Tuning a nanobody against a secondary thiamine-phosphate synthase enzyme

The most distinctive residue of this site was a methionine, set among valines and aspartates on a beta strand beside a highly charged helix. The target was a secondary thiamine-phosphate synthase enzyme from Alphaproteobacteria, and the binder was a nanobody. Every structure and change in binding here was predicted, not measured.

Target sequence: MKQEFFDVMVDTPGKSLRDISGVIQREVSDRGFDSGLLTIWCVHTGAALLVQANADEQVTADIEAFFEELVPKVPGKYRHKPTEDDNAPSHLRSLLTQTQISIPVEQGRLPLGKVQSLFLFEHREAPKTRTLKVHYIGA

Starting nanobody, numbered sequentially rather than by an antibody scheme: QVQLVESGGALVQPGGSLRLSCAASGFSISGLTVRWYRQAPGKEREWVAGMYPDPSIRSYEDSVKGRFTISRDDARNTVYLQMNSLKPEDTAVYYCNVLRDRHYWGQGTQVTVSS

The two are predicted to dock like this:
Amino acid sequence: MKQEFFDVMVDTPGKSLRDISGVIQREVSDRGFDSGLLTIWCVHTGAALLVQANADEQVTADIEAFFEELVPKVPGKYRHKPTEDDNAPSHLRSLLTQTQISIPVEQGRLPLGKVQSLFLFEHREAPKTRTLKVHYIGA
Amino acid sequence: QVQLVESGGALVQPGGSLRLSCAASGFSISGLTVRWYRQAPGKEREWVAGMYPDPSIRSYEDSVKGRFTISRDDARNTVYLQMNSLKPEDTAVYYCNVLRDRHYWGQGTQVTVSS
């Protein structure tokens, strides 16, 4: 039984869904993770993790349009005063999205469906650097 | 002939900085994952940092995060490791690595952090 930790740093250009599936799978393969549980923790309140369709950028656009309608950036709408590091809409987006994802490792592979990818969902408009803490426990 | 050649290792004081370079020849690093490893005396070689074909994504061993920065210049076919706030624990031979059909390693460059 092994236990390993590492960080993945992702530069985001602003609001986006960044596919990290290939990076995580490569780390699983290169580290010899065979069978176990891999957990990814986003250490930011301005970004989230999700598994979503990977084949159609229109789905990504619809997701972003949905959140823009649901939690718009409107002056005076929110009691929390926005700063560069803390934006009220991003906090509300984070309420509806995930801080962490746990994914099984089976025979050295993440069991993502053919059209599934693991994404980092950036909620902020300004470019950011996001840290994901990755933890594996298993064989 | 595929080669990786590390350079930039030196003796520095604690708190100092160094920039390591890894020049590749005989193949292009473009589209490949590149990594730095290190080996302290009497210890096994350990992974330090990785950079992926998408350079906006990179990974670090916990003890170097925030102090070390991996980068690449695909036009110069070179990988870099910027090391800041160096500690005696960072003393090691540093190796550049690429996995293609097999692991390719450079000869290593010695970094010594000592008062």
């Amino acid at each position: 039984m092994k236990q390993e930790f590492f960080d993945v740093m992702v530069d985001t250009p602003g609001k986006s869904l960044r596919d990290i599936s290939g990076v995580i799978q490569r780390e699983v393969s290169d580290r010899g993770f065979d069978s176990g549980l891999l957990t990814i923790w986003c250490v930011h309140t301005g970004a989230a993790l999700l598994v979503q369709a990977n084949a159609d950028e229109q789905v990504t656009a619809d997701i972003e349009a949905f959140f823009e309608e649901l939690v718009p950036k409107v002056p005076g709408k929110y009691r929390h005063k926005p700063t560069e590091d803390d934006n009220a809409p991003s906090h509300l987006r984070s309420l509806l999205t995930q801080t962490q994802i746990s994914i099984p490792v089976e025979q050295g592979r993440l069991p993502l469906g053919k059209v599934q990818s693991l994404f980092l969902f950036e909620h902020r408009e300004a470019p950011k650097t996001r840290t994901l803490k990755v933890h594996y426990i298993g064989a | 002939q595929v080669q990786l050649v590390e350079s930039g290792g030196a003796l520095v004081q604690p708190g100092g900085s160094l920039r390591l370079s890894c020049a590749a020849s005989g193949f292009s690093i473009s589209g490949l994952t590149v990594r730095w490893y290190r080996q302290a005396p009497g210890k096994e070689r350990e992974w330090v940092a990785g950079m992926y074909p998408d350079p906006s994504i990179r990974s670090y061993e916990d003890s170097v995060k925030g102090r070390f920065t991996i980068s690449r210049d695909d036009a110069r076919n070179t990988v870099y490791l910027q090391m800041n706030s160096l500690k005696p624990e960072d003393t090691a031979v540093y190796y550049c690595n690429v996995l293609r059909d097999r692991h390719y390693w450079g000869q290593g460059t010695q970094v010594t952090v000592s008062s």

The binder's CDR2 lay along that strand, with Ser56 and Arg58 making backbone hydrogen bonds to the target's Asp11 and Met9. The binder's Ile57 rested against the target's Val10 and Val23, and its Tyr52 against Val23 and Glu27. Each design below was compared with the working design, meaning the best one up to that point.

With threonine 33 to histidine and arginine 35 to lysine, both in CDR1, the binder appeared to bind less tightly in the model. Thr33 had only grazed the target's Arg26, while Arg35 had formed a salt bridge with its Asp30. No reliable pose emerged, and the loss could not be assigned to either replacement.

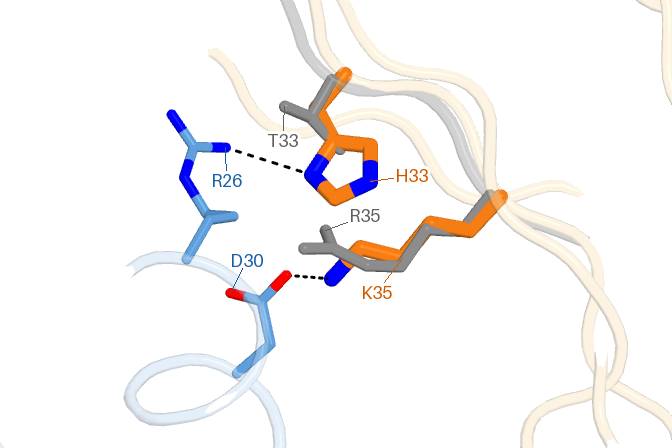
Arginine 35 to lysine, from the design with threonine 33 to histidine, near the target's Arg26 and Asp30, with old side chains gray, new ones orange and target residues blue. In every panel, a dashed line is a polar contact in that particular model; the text goes by what most predictions agree on, which may be fewer bonds.

From what the model said, arginine 58 to tyrosine in CDR2 likely diminished binding. Arg58 had lain against the target's Met9 and formed a salt bridge with Asp11. Losing that charge pair may have been the cost, though the new pose was too uncertain to tell.

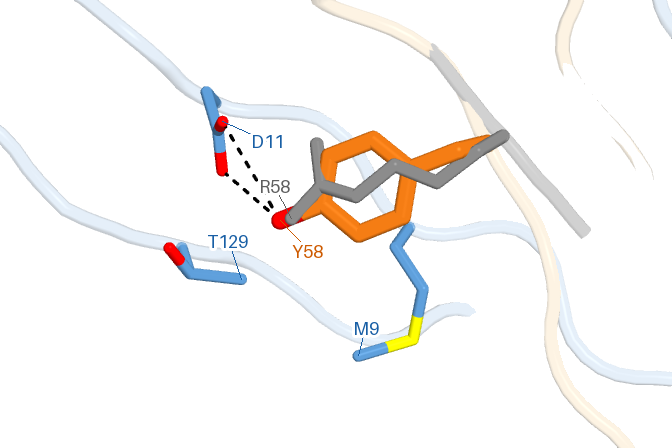
Arginine 58 to tyrosine beside the target's Met9, Asp11 and Thr129.

Once arginine 58 to tyrosine was combined with leucine 99 to lysine in CDR3, the binder was predicted to grip more tightly. Tyr58 kept the backbone bond to the target's Met9, lay against Met9 and Asp11, and hydrogen-bonded to Asp11. Leu99 had made no steady contact, whereas Lys99 formed a salt bridge with the target's Asp30. Elsewhere, the binder's Trp47, Ser59 and Tyr60 lost contacts with the target's Phe6, Val8 and Asp7, respectively. Since tyrosine alone had fared worse, the lysine made the difference in this pairing, perhaps by anchoring the binder to the helix. Both replacements entered the working design.

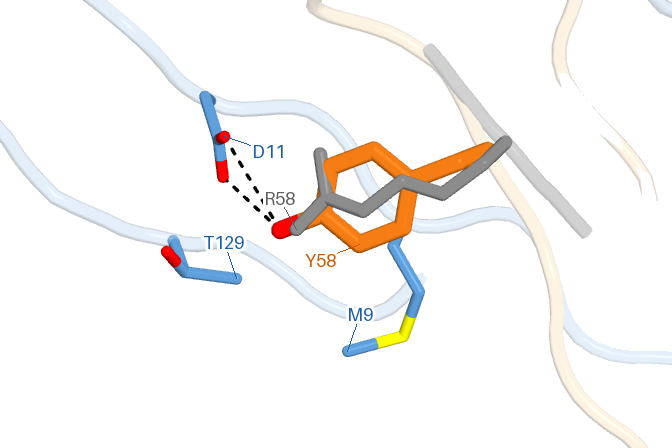
Arginine 58 to tyrosine, from the design with leucine 99 to lysine, beside the target's Met9, Asp11 and Thr129.

With arginine 35 to tyrosine, predicted binding weakened. In the working design, Arg35 bridged both Glu27 and Asp30 on the target's helix. The variant had no dependable pose, but a neutral ring could not have replaced those salt bridges.

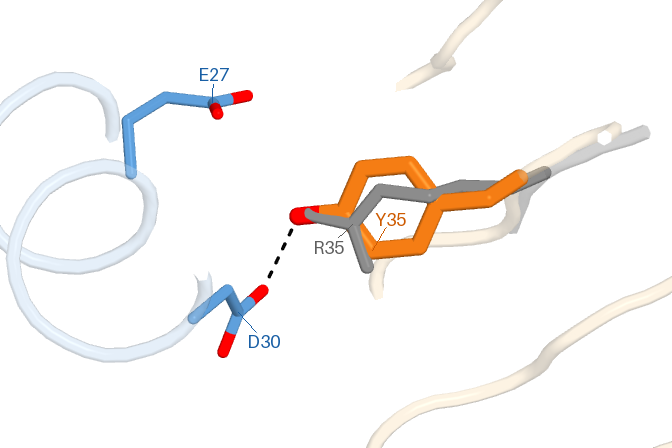
Arginine 35 to tyrosine near the target's Glu27 and Asp30.

For glycine 31 to arginine in CDR1 together with tyrosine 58 to valine, the modelled interface was likely worse than the working design's. Gly31 had no steady contact to lose, but a short, branched valine could hardly have matched Tyr58's reach across the target's Met9 and Asp11. With no trustworthy pose, either replacement could have been responsible.

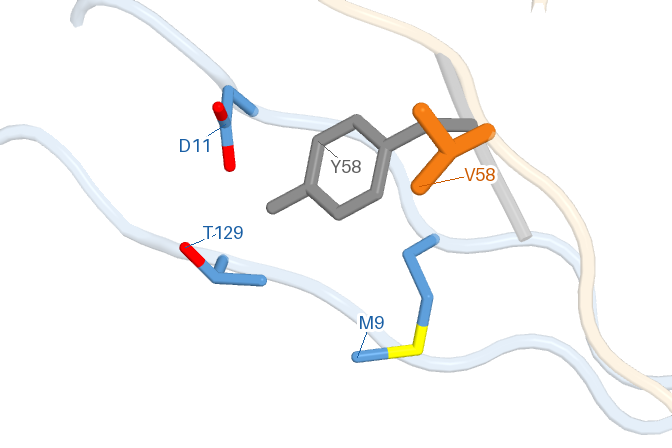
Tyrosine 58 to valine beside the target's Met9, Asp11 and Thr129.

Modeling suggested that, upon aspartate 54 to tyrosine in CDR2, the binder lost a great deal of affinity. Asp54 had formed a salt bridge with the target's Arg18. The variant could not be placed with confidence, so the lost charge and the added bulk were both plausible causes.

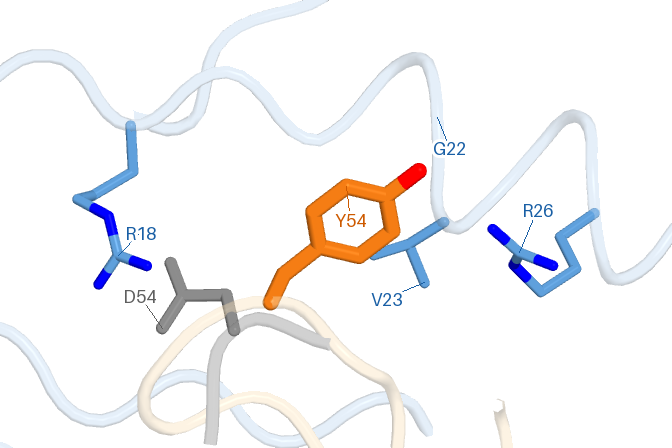
Aspartate 54 to tyrosine near the target's Arg18, Gly22, Val23 and Arg26.

With glycine 31 to alanine and serine 56 to glutamate, the binder appeared to bind about as tightly in the model. Ala31, like glycine, made no steady contact. Glu56 kept serine's backbone bond and packing with the target's Asp11, and turned a hydrogen bond with Arg18 into a salt bridge. Placing an acid beside Asp11 may have offset that gain. Neither replacement was kept.

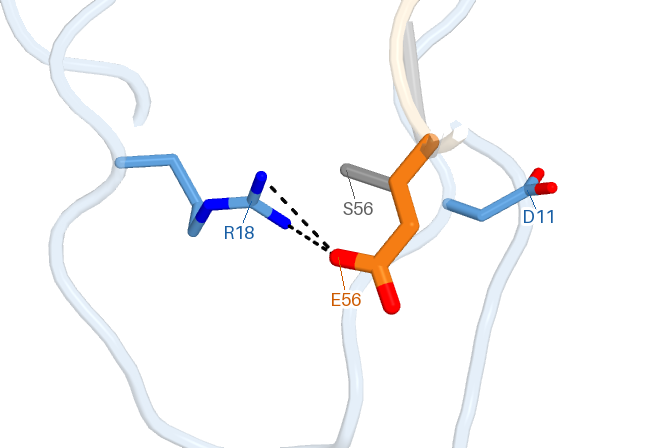
Serine 56 to glutamate beside the target's Asp11 and Arg18.

According to the model, tyrosine 58 to glycine likely diminished binding severely. No convincing pose was found. Glycine removed the whole side chain that had covered the target's Met9 and hydrogen-bonded to Asp11, and its flexibility may also have loosened the backbone pairing.

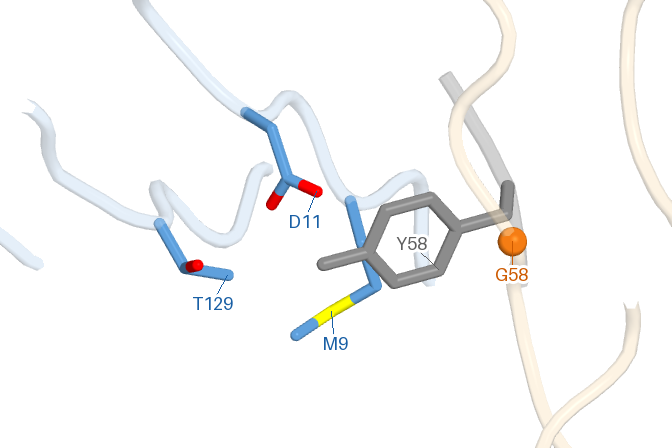
Tyrosine 58 to glycine, laid onto the earlier design's pose, near the target's Met9, Asp11 and Thr129.

Once threonine 33 to glutamate and tyrosine 58 to tryptophan were made, the binder was expected to grip far more loosely. In the working design, Thr33 rested against the target's Arg26 and hydrogen-bonded to it. Glutamate might have seemed a natural partner for that arginine, and tryptophan a fair substitute over the target's Met9, but the pair gave no reliable pose. Their effects could not be separated.

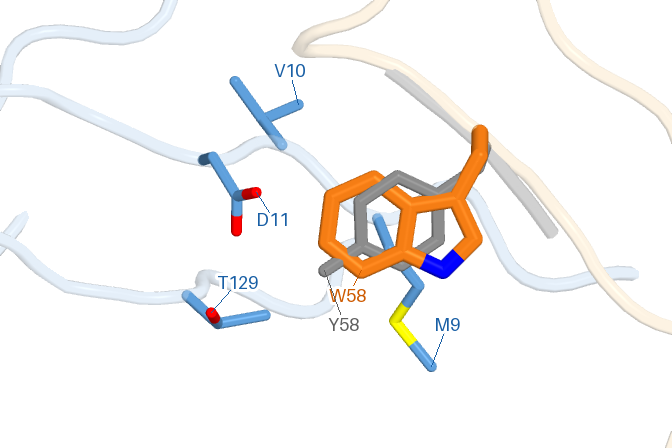
Tyrosine 58 to tryptophan beside the target's Met9, Val10, Asp11 and Thr129.

With proline 53 to glutamate in CDR2, predicted binding held steady. Pro53 had only brushed the target's Arg26, and Glu53 formed a salt bridge with it. Charge pairs near solvent often barely repay the cost of shedding water, which may explain the lack of benefit. Proline stayed.

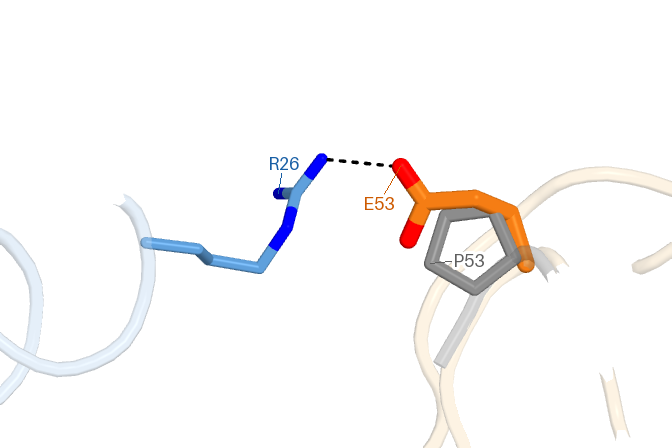
Proline 53 to glutamate beside the target's Arg26.

For glycine 31 to serine, the modelled interface was likely on a par with the working design's. Where glycine had made no steady contact, serine just skimmed the target's Arg26, apparently too lightly to matter. The working design was unchanged.

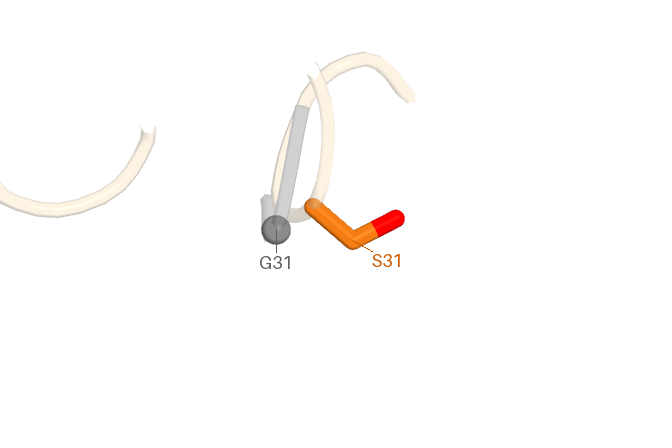
Glycine 31 to serine, with no target residue close enough to be drawn.

Modeling suggested that, upon glycine 31 to tryptophan and serine 56 to glutamine, the binder lost much of its affinity. Ser56 had contacted the target's Asp11 and Arg18, and the new pose was too uncertain to show what replaced that. The similarly sized Glu56 had been tolerated, as had small residues at 31, so bulk at 31 was a reasonable suspect, though it was not isolated.

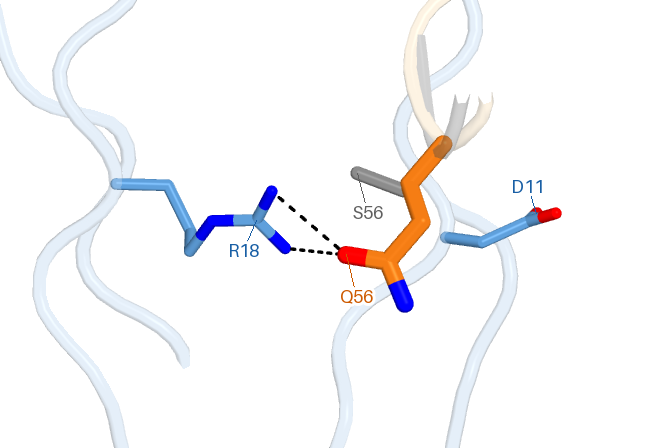
Serine 56 to glutamine beside the target's Asp11 and Arg18.

With arginine 35 to methionine, the binder appeared to bind far less tightly in the model, and no pose was dependable. Methionine offered a long, flexible chain but no charge for the target's Glu27 and Asp30. Together with the tyrosine result, this suggested that the position needed a positive group.

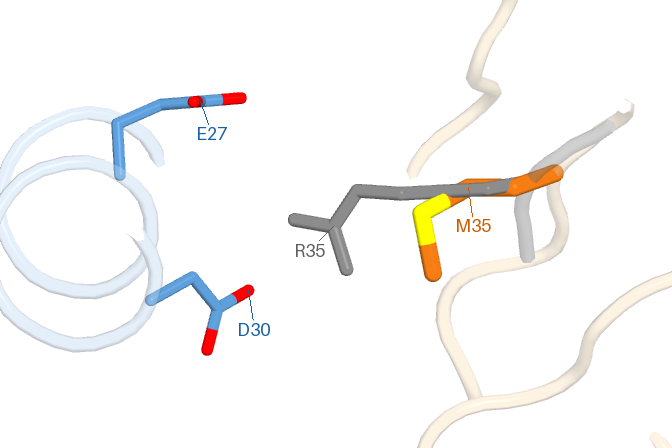
Arginine 35 to methionine near the target's Glu27 and Asp30.

From what the model said, proline 53 to tryptophan likely had little effect on binding. In place of proline's faint contact with the target's Arg26, the ring settled against Gly22 and Val23. The binder's Ser59 gained a hydrogen bond to the backbone of the target's Asp7, while its Thr33 stopped packing against Arg26. These changes may have cancelled out, and tryptophan was not adopted.

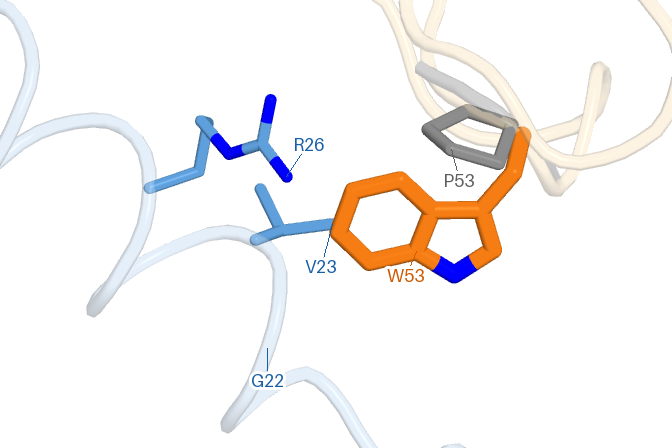
Proline 53 to tryptophan near the target's Gly22, Val23 and Arg26.

Once tyrosine 58 to glutamate was made, the binder was predicted to grip far more loosely. The pose was unresolved, but the replacement removed the ring from the target's Met9 and probably brought a negative charge close to Asp11.

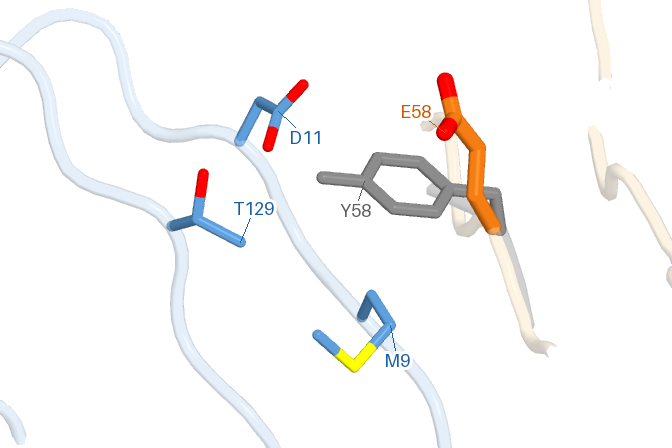
Tyrosine 58 to glutamate, laid onto the earlier design's pose, near the target's Met9, Asp11 and Thr129.

With arginine 35 to lysine, predicted binding improved greatly. Lys35 bridged the target's Glu27 and Asp30 just as arginine had, so the contacts did not explain the size of the gain. The same replacement had lost ground earlier, but alongside His33 and without Tyr58 or Lys99, a reminder that a replacement can fare differently in different company. This became the working design.

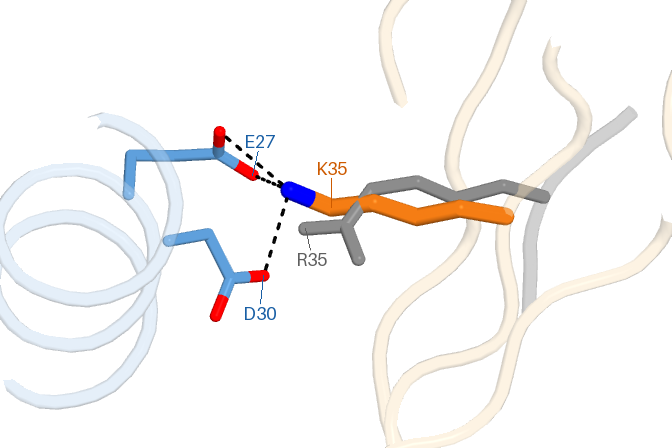
Arginine 35 to lysine beside the target's Glu27 and Asp30.

That design was the best overall, carrying arginine 35 to lysine, arginine 58 to tyrosine and leucine 99 to lysine. It was predicted to bind far better than the start, with moderate confidence in its interface. Lys99's salt bridge was not among its steady contacts, so that residue's lasting role remained unclear.

Final nanobody: QVQLVESGGALVQPGGSLRLSCAASGFSISGLTVKWYRQAPGKEREWVAGMYPDPSIYSYEDSVKGRFTISRDDARNTVYLQMNSLKPEDTAVYYCNVKRDRHYWGQGTQVTVSS

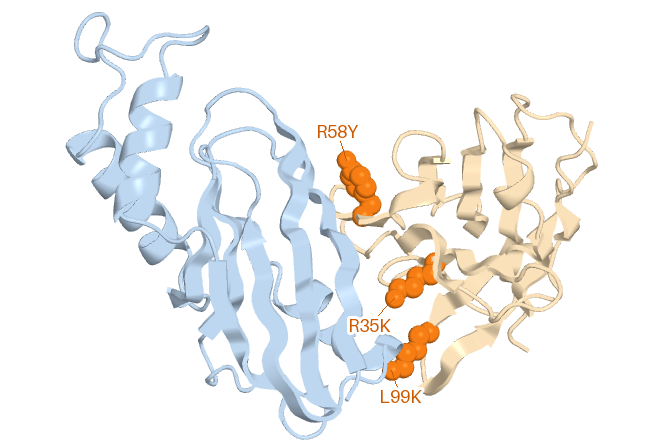
The whole final complex, with the target pale blue, the binder pale orange and side chains that differ from the start as orange spheres.

The predictions favored a binder that paired its CDR2 backbone with the target's strand and met the helix with positive charge. At binder position 35, that meant a basic side chain facing the target's Glu27 and Asp30, preferably lysine in this background. At 58, they favored tyrosine lying over the target's Met9 and hydrogen-bonding to Asp11, but only with Lys99 present. The binder's Asp54 was worth keeping opposite the target's Arg18, and its Thr33 remained against Arg26. The binder's Tyr52 and Ile57 supplied packing around the target's Val23 and Val10, though neither was varied.

The predictions disfavored neutral residues at binder position 35, glycine or glutamate at 58, and tyrosine at 54. Large residues at 31 and replacements at 33 appeared only in losing pairs, so they warranted caution. Positions 53 and 56 tolerated some change, but their extra contacts brought no predicted gain.